The surface this binder covered was a set of strands with exposed phenylalanines, bordered by charged residues, loops and the aromatic tail of the chain. It belonged to an acetolactate synthase sequence from Rhodobacterales, and the binder was a 94-residue minibinder.

Target: MPSGQEISFYDVVEDADAHEGGLWRYRFLTPGISRDGGTVPVETALADIEALCGTFVVADLGRFDVAPDRVVITFMDRPVVFGQATPEATQFFEAFLIEDGKCIWEGF

Starting binder: MNSEDYEYIVKKLRRLKEKIKELAEKNGYRVNPSKFGFIFSLIEDMSIQFPISDEDVKKIKELKDEIIKNKNDPEKVKELIKELSEYIEKIISR

A model of the two together, with the target as the first chain:
Amino acid sequence: MPSGQEISFYDVVEDADAHEGGLWRYRFLTPGISRDGGTVPVETALADIEALCGTFVVADLGRFDVAPDRVVITFMDRPVVFGQATPEATQFFEAFLIEDGKCIWEGF
Amino acid sequence: MNSEDYEYIVKKLRRLKEKIKELAEKNGYRVNPSKFGFIFSLIEDMSIQFPISDEDVKKIKELKDEIIKNKNDPEKVKELIKELSEYIEKIISR
């Protein structure tokens, strides 16, 4: 990873909404972004997210016959129950379009 | 919360606000779930992943739900998107 921080794959959450093309959320544990003693600044974490998309996530998507055309990559400093507001946890996310095996940042 | 994290949240909120306005204008303020599903999923992510108050989370979810409920009423959708945009700016200003 660009930062050298510890990054652990946590899970993939498939979006059940009626979004055409599909959306999968790849979630990673990254204790270094924590507000409590973490040393990884947000800009560094975002660079790691982009790198993970182009490497880990694209490779993982290749295992499936039908894969989403969009992913959200989330870093969380501790395990978070998906869908539950957890303001004490530090979380960053970015969304990407997957096109021809490439990650295109959605800009938001 | 440190200032870099705060700036990230503010930038994210502004970008999502602008994307919703842009998508709604492009579609004549009619909400097609297929076209809007992605952006609504990101609004929900923002509302539960960022350290904003329970009250703010509830309001954002209520506005999202009202937009979907009124998806075929362009005048109501326009009003609701304006309301959501103003609320997001209120959060940013705190």

The binder met this surface with its first two helices. Each design below changed the reference, meaning the best binder so far. Changed residues are always the binder's, and the partners they touch are the target's. All structures and outcomes were computed, with no assay behind them.

## Design 1

R15K altered a residue touching target W105 and F108, and F38H a ring nestled among target H19, L23, R70, A95, E106 and F108. S41V replaced a hydrogen-bond partner of target D15, and P51E a proline against target P87. The predicted affinity trailed that of the reference, the starting binder.

Histidine hydrogen-bonded to R70 but lost L23, A95 and E106, while valine gave up the bond to D15. Either loss may have contributed.

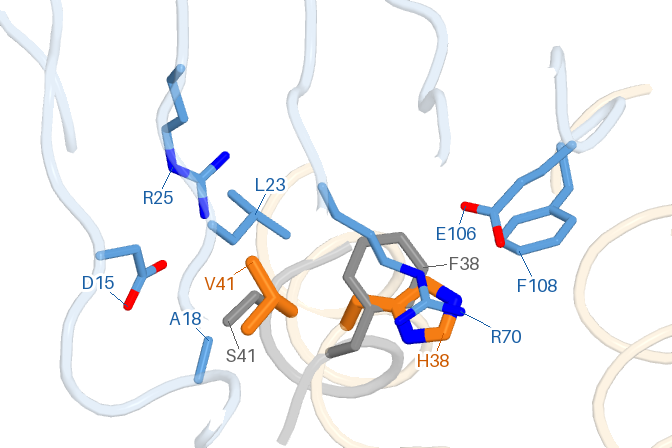
F38H and S41V near target D15, R25, R70 and F108, with old side chains gray, new ones orange and target residues blue. Dashes in these pictures mark polar contacts in a single prediction; a bond that most other predictions lack is treated as absent in the text.

## Design 2

D5N and R15Q changed residues resting on target F92 and on W105 and F108, respectively, while G37Y enlarged a glycine that grazed target H19. With these applied, predicted binding went down.

The complex could not be modelled reliably, so the cause remained unclear.

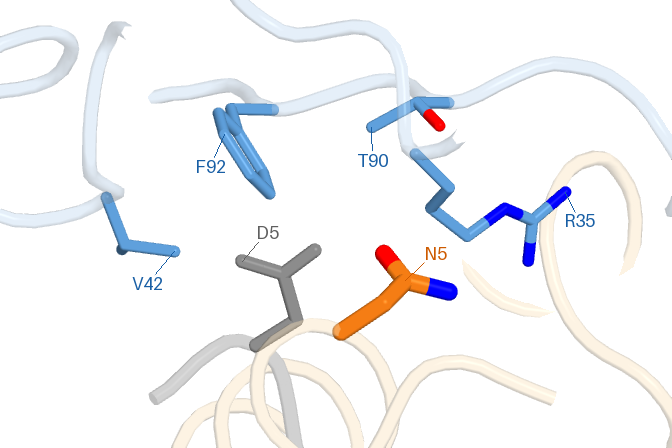
D5N near target R35, T90 and F92.

## Design 3

Y8L replaced a tyrosine that lay against target V42, L46 and F92 and hydrogen-bonded to the F93 backbone. It came with E4Y, at the fringe of target P41 and V42, and S41T, beside target D15 and R25. Relative to the reference, the changes sharply lowered predicted affinity.

No dependable pose emerged. Leucine lacks both the ring and the hydroxyl of tyrosine, making Y8L a plausible cause.

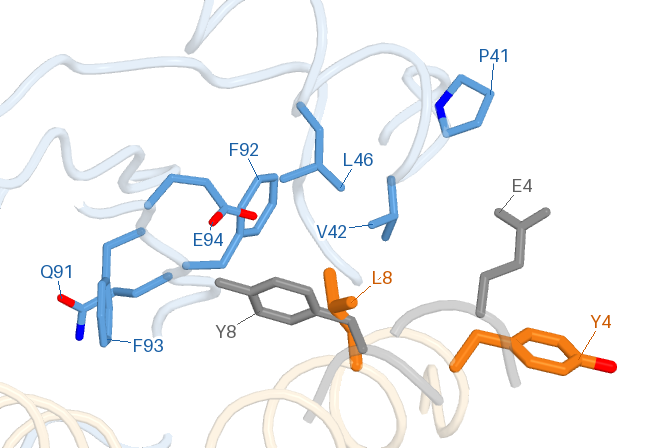
Y8L and E4Y near target P41, V42, F92 and F93.

## Design 4

E4R reversed a charge near target P41 and V42. S34P, I39N and F50L changed residues touching target E20, F108 and F93, respectively. Together they yielded a much looser binder in the prediction.

Its placement was uncertain. Proline may have disturbed the second helix, and asparagine is generally a poor substitute for isoleucine against a phenylalanine.

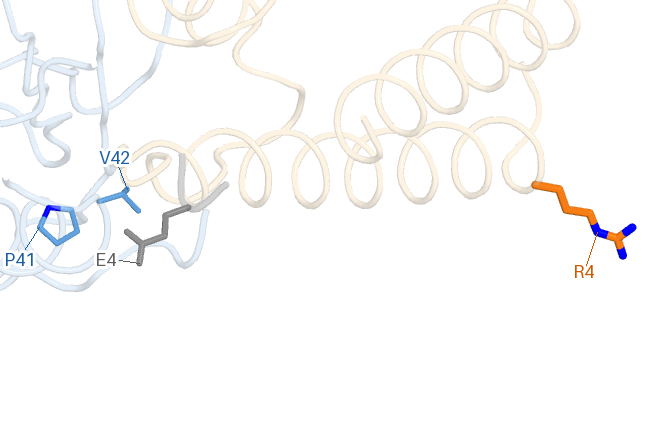
E4R near target P41 and V42, with the variant laid onto the earlier pose.

## Design 5

D5E lengthened an acid beside target F92, and F38Y added a hydroxyl to the ring near target R70 and E106. M46L changed a residue that only brushed target F93, and S47A one with no lasting contact. With these in place, predicted binding was stronger, and this design became the reference.

Binder E5 formed a salt bridge with target R35, Y38 hydrogen-bonded to target E106, and binder L46 settled against target F93. Binder E4 also engaged target P41 and V42, although a few contacts were lost, including the bond to target D15. The new polar pairings and packing probably helped, but no single change could be credited.

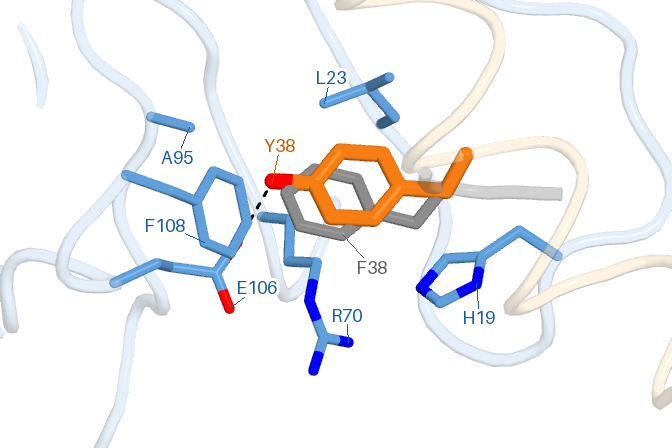
F38Y among target L23, R70, E106 and F108.

## Design 6

K12R replaced a lysine that bonded to the backbones of target F93 and F108 and paired with E94. R15P changed a neighbour of target F108, and Y38M removed the ring bonded to target E106. The computed affinity fell far behind that of the reference.

There was no trustworthy pose to inspect. Proline could have kinked the first helix, and the other changes put hydrogen bonds at risk.

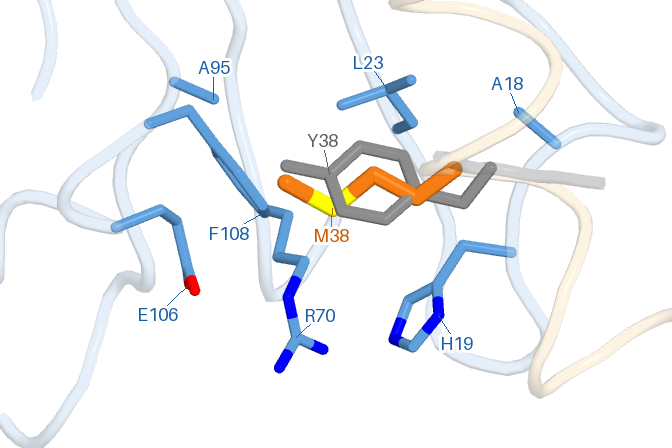
Y38M near target L23, R70, E106 and F108.

## Design 7

Y38E replaced the ring lying against target L23, R70, E106 and F108. L46N changed a contact with target F93, and I48V one with G83 and A85. When they were applied, predicted binding dropped.

Glutamate gained a salt bridge to R70 and a hydrogen bond to H19, but these apparently did not repay the lost packing. Asparagine also put a polar group against F93, and valine scarcely reached the target loop.

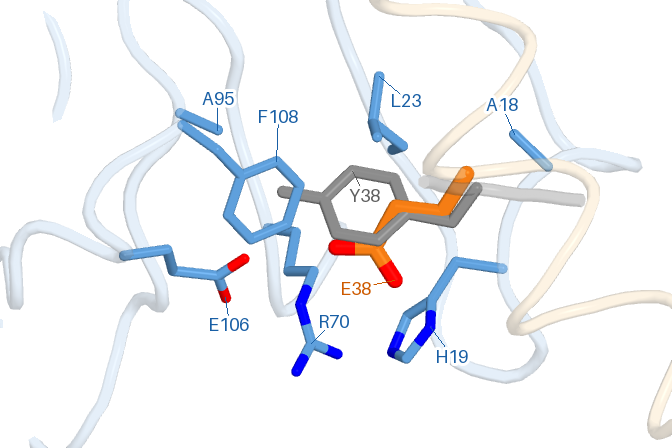
Y38E near target H19, R70 and E106.

## Design 8

Y8F and K12Y changed both residues bonded to the target F93 backbone. L16K placed a charge where leucine met target F108, and Q49S shortened a contact with Q91. Against the reference, they lowered predicted affinity greatly.

The binder could not be placed with confidence. Losing the hydroxyl at position 8 and the amine at 12 plausibly unmoored the first helix.

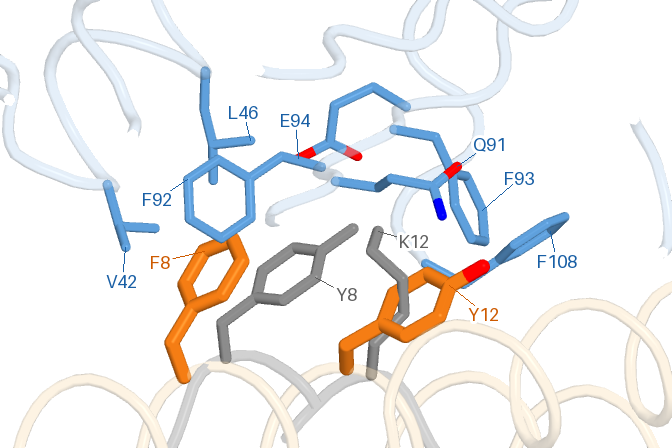
Y8F and K12Y near target F92, F93, E94 and F108, with the variant laid onto the earlier pose.

## Design 9

N2I changed a residue skimming target R35, R15L and K19R two neighbours of F108, and Q49R a contact with Q91. The set yielded a binder expected to be looser than the reference.

Yet isoleucine leaned on R35, leucine kept F108, and the arginines added hydrogen bonds to Q91 and the E106 backbone. The contacts did not explain the decline.

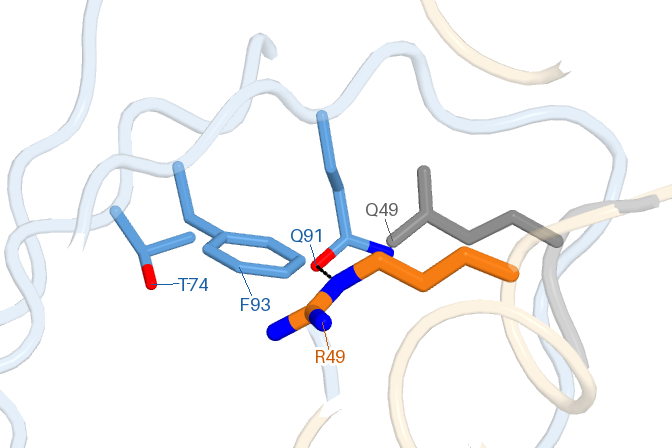
Q49R near target T74, Q91 and F93.

## Design 10

I9F, K35L and P51S changed three residues with no consistent target contact in the reference. With them in place, modelled binding was stronger, and all three were carried forward.

Binder F9 stayed off the target, L35 grazed target H19 and R70, and S51 skimmed A85 to P87. Elsewhere, binder I48 gained target Q84 and Q49 gained F93. The benefit may have been indirect, through the seating of the helices.

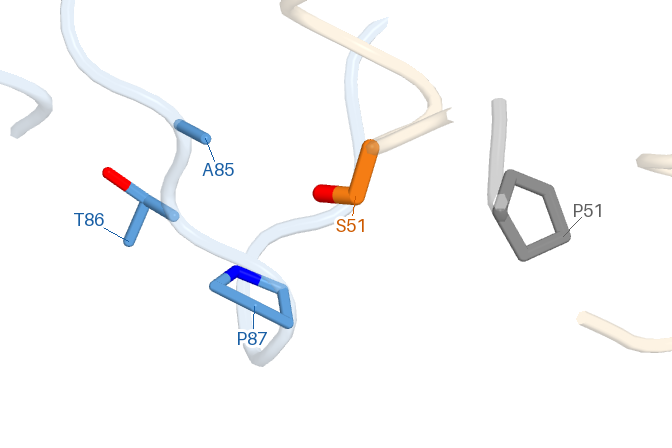
P51S near target A85, T86 and P87, with the old binder laid onto the new pose.

## Design 11

Y8R replaced the ring against target V42, L46 and F92. K19I, L42I and Q49V changed residues spread across target F108, F93 and Q91. The affinity predicted for this combination trailed the reference's.

Arginine paired with target E94 but lost target L46, F92 and the F93 backbone bond, and binder E4 and E5 shed contacts too. The other changed positions kept their partners, which pointed to the missing tyrosine.

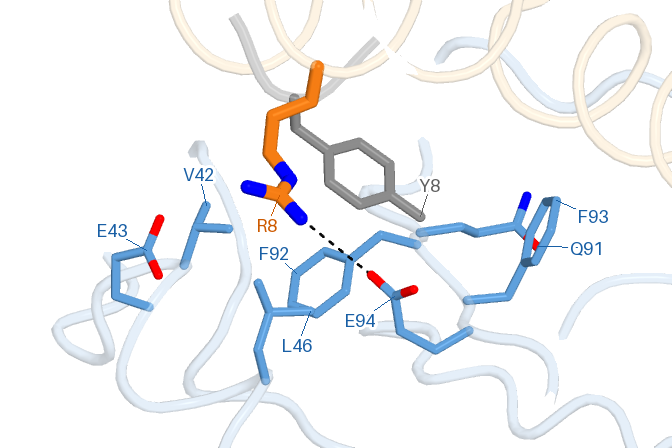
Y8R near target V42, L46, F92 and E94.

## Design 12

K12E reversed the charge paired with target E94, K19E reversed one beside F108, and L35K restored lysine near H19 and R70. With these applied, predicted binding went down steeply.

Binder E12 now faced the acidic target E94, without the lysine's backbone bonds, and binder K35 sat near the basic target R70. Repulsion likely compounded the lost bonds.

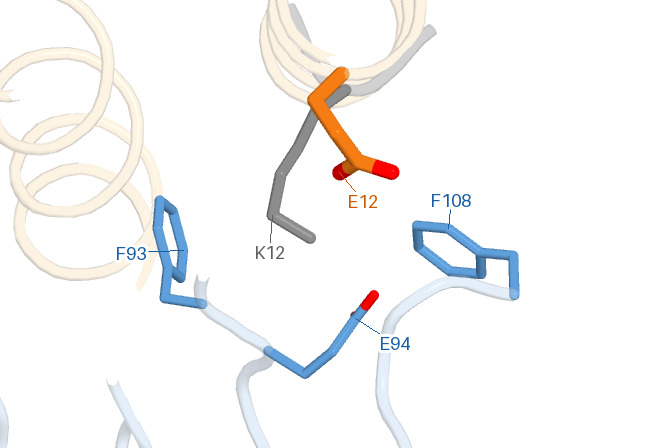
K12E near target F93, E94 and F108.

## Design 13

E5I removed an acid bonded to target R35 and T90. R15H changed a contact with target F108, I48F one with G83 to A85, and Q49L one with Q91 and F93. Taking the reference as baseline, they cut predicted affinity by a large margin.

Most packing survived, though Q84 was lost. Isoleucine could make neither the salt bridge nor the hydrogen bond, which may explain part of the drop.

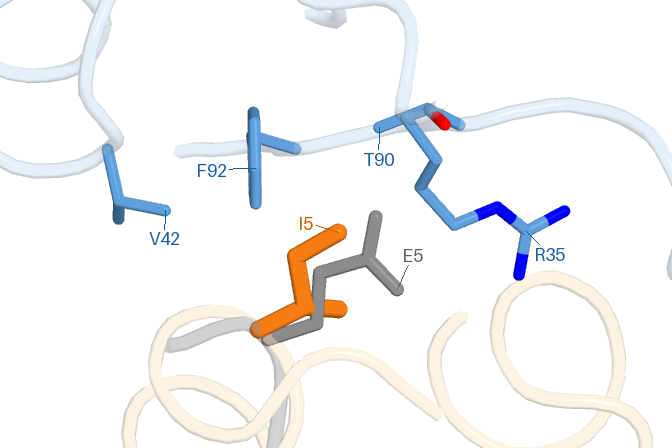
E5I near target R35, T90 and F92.

## Design 14

E5Y replaced the same partner of target R35. L35I changed a residue at the edge of target H19 and R70, I39H one against F108, and L46V one against F93. The result was a looser binder by prediction.

Tyrosine hydrogen-bonded to the target Q91 backbone but offered R35 no counter-charge. Histidine and valine kept their partners, while binder Y38 lost target F108. The missing salt bridge was again a suspect.

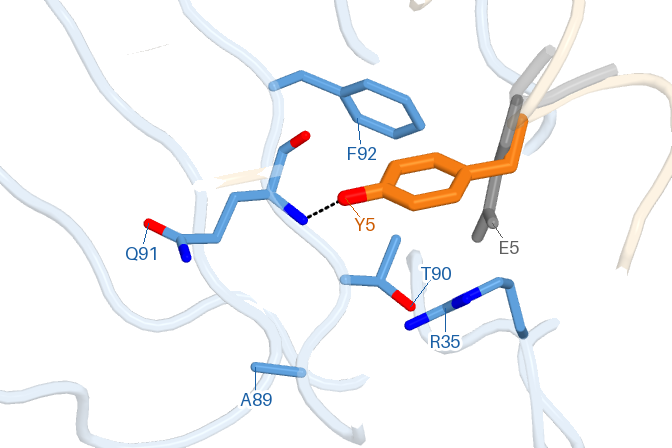
E5Y near target R35, T90, Q91 and F92.

## Design 15

K12L replaced the lysine linking target F93, E94 and F108. L46M restored methionine beside target F93, and F50Y changed a ring against F92. With these in place, computed binding was far weaker than for the reference.

Leucine and methionine touched only F93, and tyrosine bonded to the Q91 backbone. Binder R15 picked up a bond to the target F108 backbone, but this seemingly could not replace the lysine's network.

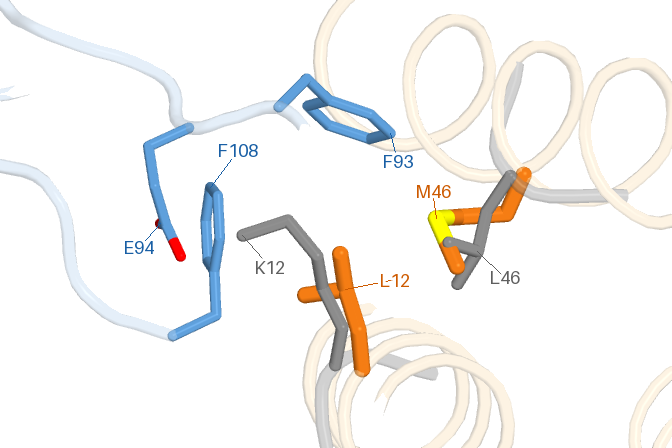
K12L and L46M near target F93, E94 and F108.

## Design 16

R15K changed a residue resting on target F108, while G37N and I52L changed two without stable contacts. The predicted affinity exceeded that of the reference, and this design took its place.

Lysine kept F108, asparagine reached target A18, and leucine stayed clear of the target. The added contact may have helped. R15K had also appeared in the weaker design 1, a reminder that a group's outcome says little about each member.

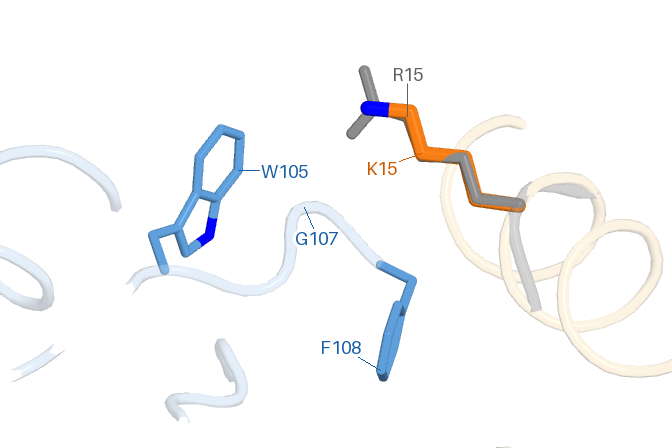
R15K near target W105, G107 and F108.

## Design 17

K12W put a large ring in place of the lysine bonded to target F93, E94 and F108. I39M changed a contact with target F108, and S51H a residue brushing A85 to P87. Once they were applied, predicted binding fell sharply.

Tryptophan touched all three partners and kept the F93 bond, but lost the salt bridge and the F108 bond. Methionine kept F108 and histidine met T86 and P87, while binder Y38 and S41 lost hydrogen bonds. Bulk apparently could not stand in for the charged amine.

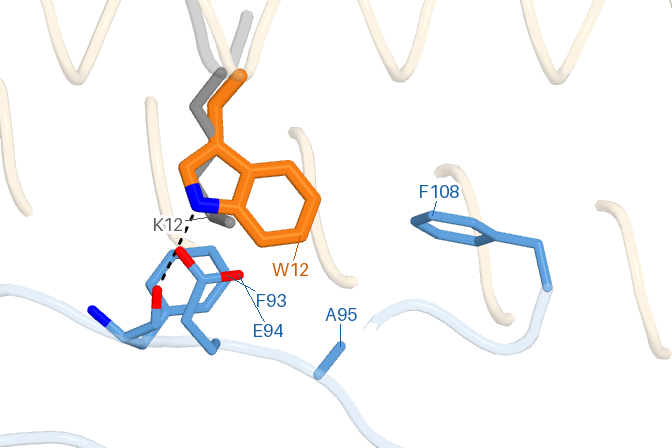
K12W near target F93, E94 and F108.

## What the predictions favored

Design 16 was the best overall, predicted to bind far better than the start, with a confidently modelled interface. It carried D5E, I9F, R15K, K35L, G37N, F38Y, M46L, S47A, P51S and I52L.

Final binder: MNSEEYEYFVKKLRKLKEKIKELAEKNGYRVNPSLFNYIFSLIEDLAIQFSLSDEDVKKIKELKDEIIKNKNDPEKVKELIKELSEYIEKIISR

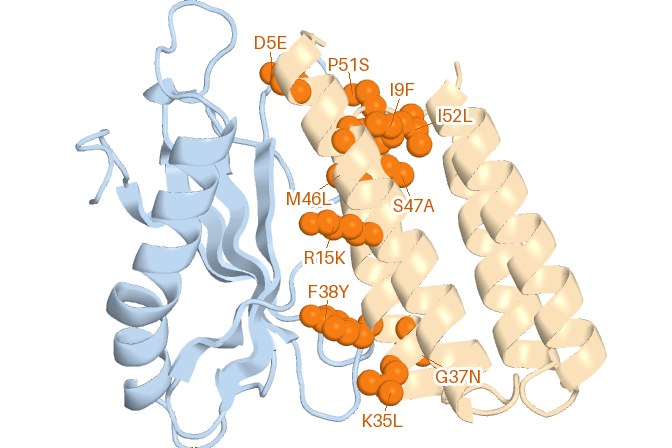
The final complex, with the target pale blue, the binder pale orange and side chains that differ from the start as orange spheres.

Because changes always came in groups, the preferences at single positions are inferences. On the binder's first helix, the predictions favored lysine at 12, bonding to the target F93 and F108 backbones and pairing with E94. Every design that replaced it fared far worse. They also favored tyrosine at 8, which combined hydrophobic packing with a backbone hydrogen bond, and glutamate at 5, facing target R35 and T90.

On the second helix, they favored tyrosine at 38, with its ring against target L23, R70 and F108 and a hydrogen bond to E106. Hydrophobic binder residues I39, L42, L46 and F50, with L16 from the first helix, covered target F92, F93 and F108. Binder D45 paired with target R25, though it was never varied.

The predictions went against designs that put like charges beside target E94 or R70, prolines in the helices, or polar residues in place of those hydrophobic ones. A new salt bridge did not rescue designs that gave up the tyrosine at 8 or 38, and packing did not rescue those that gave up the charge at 5 or 12.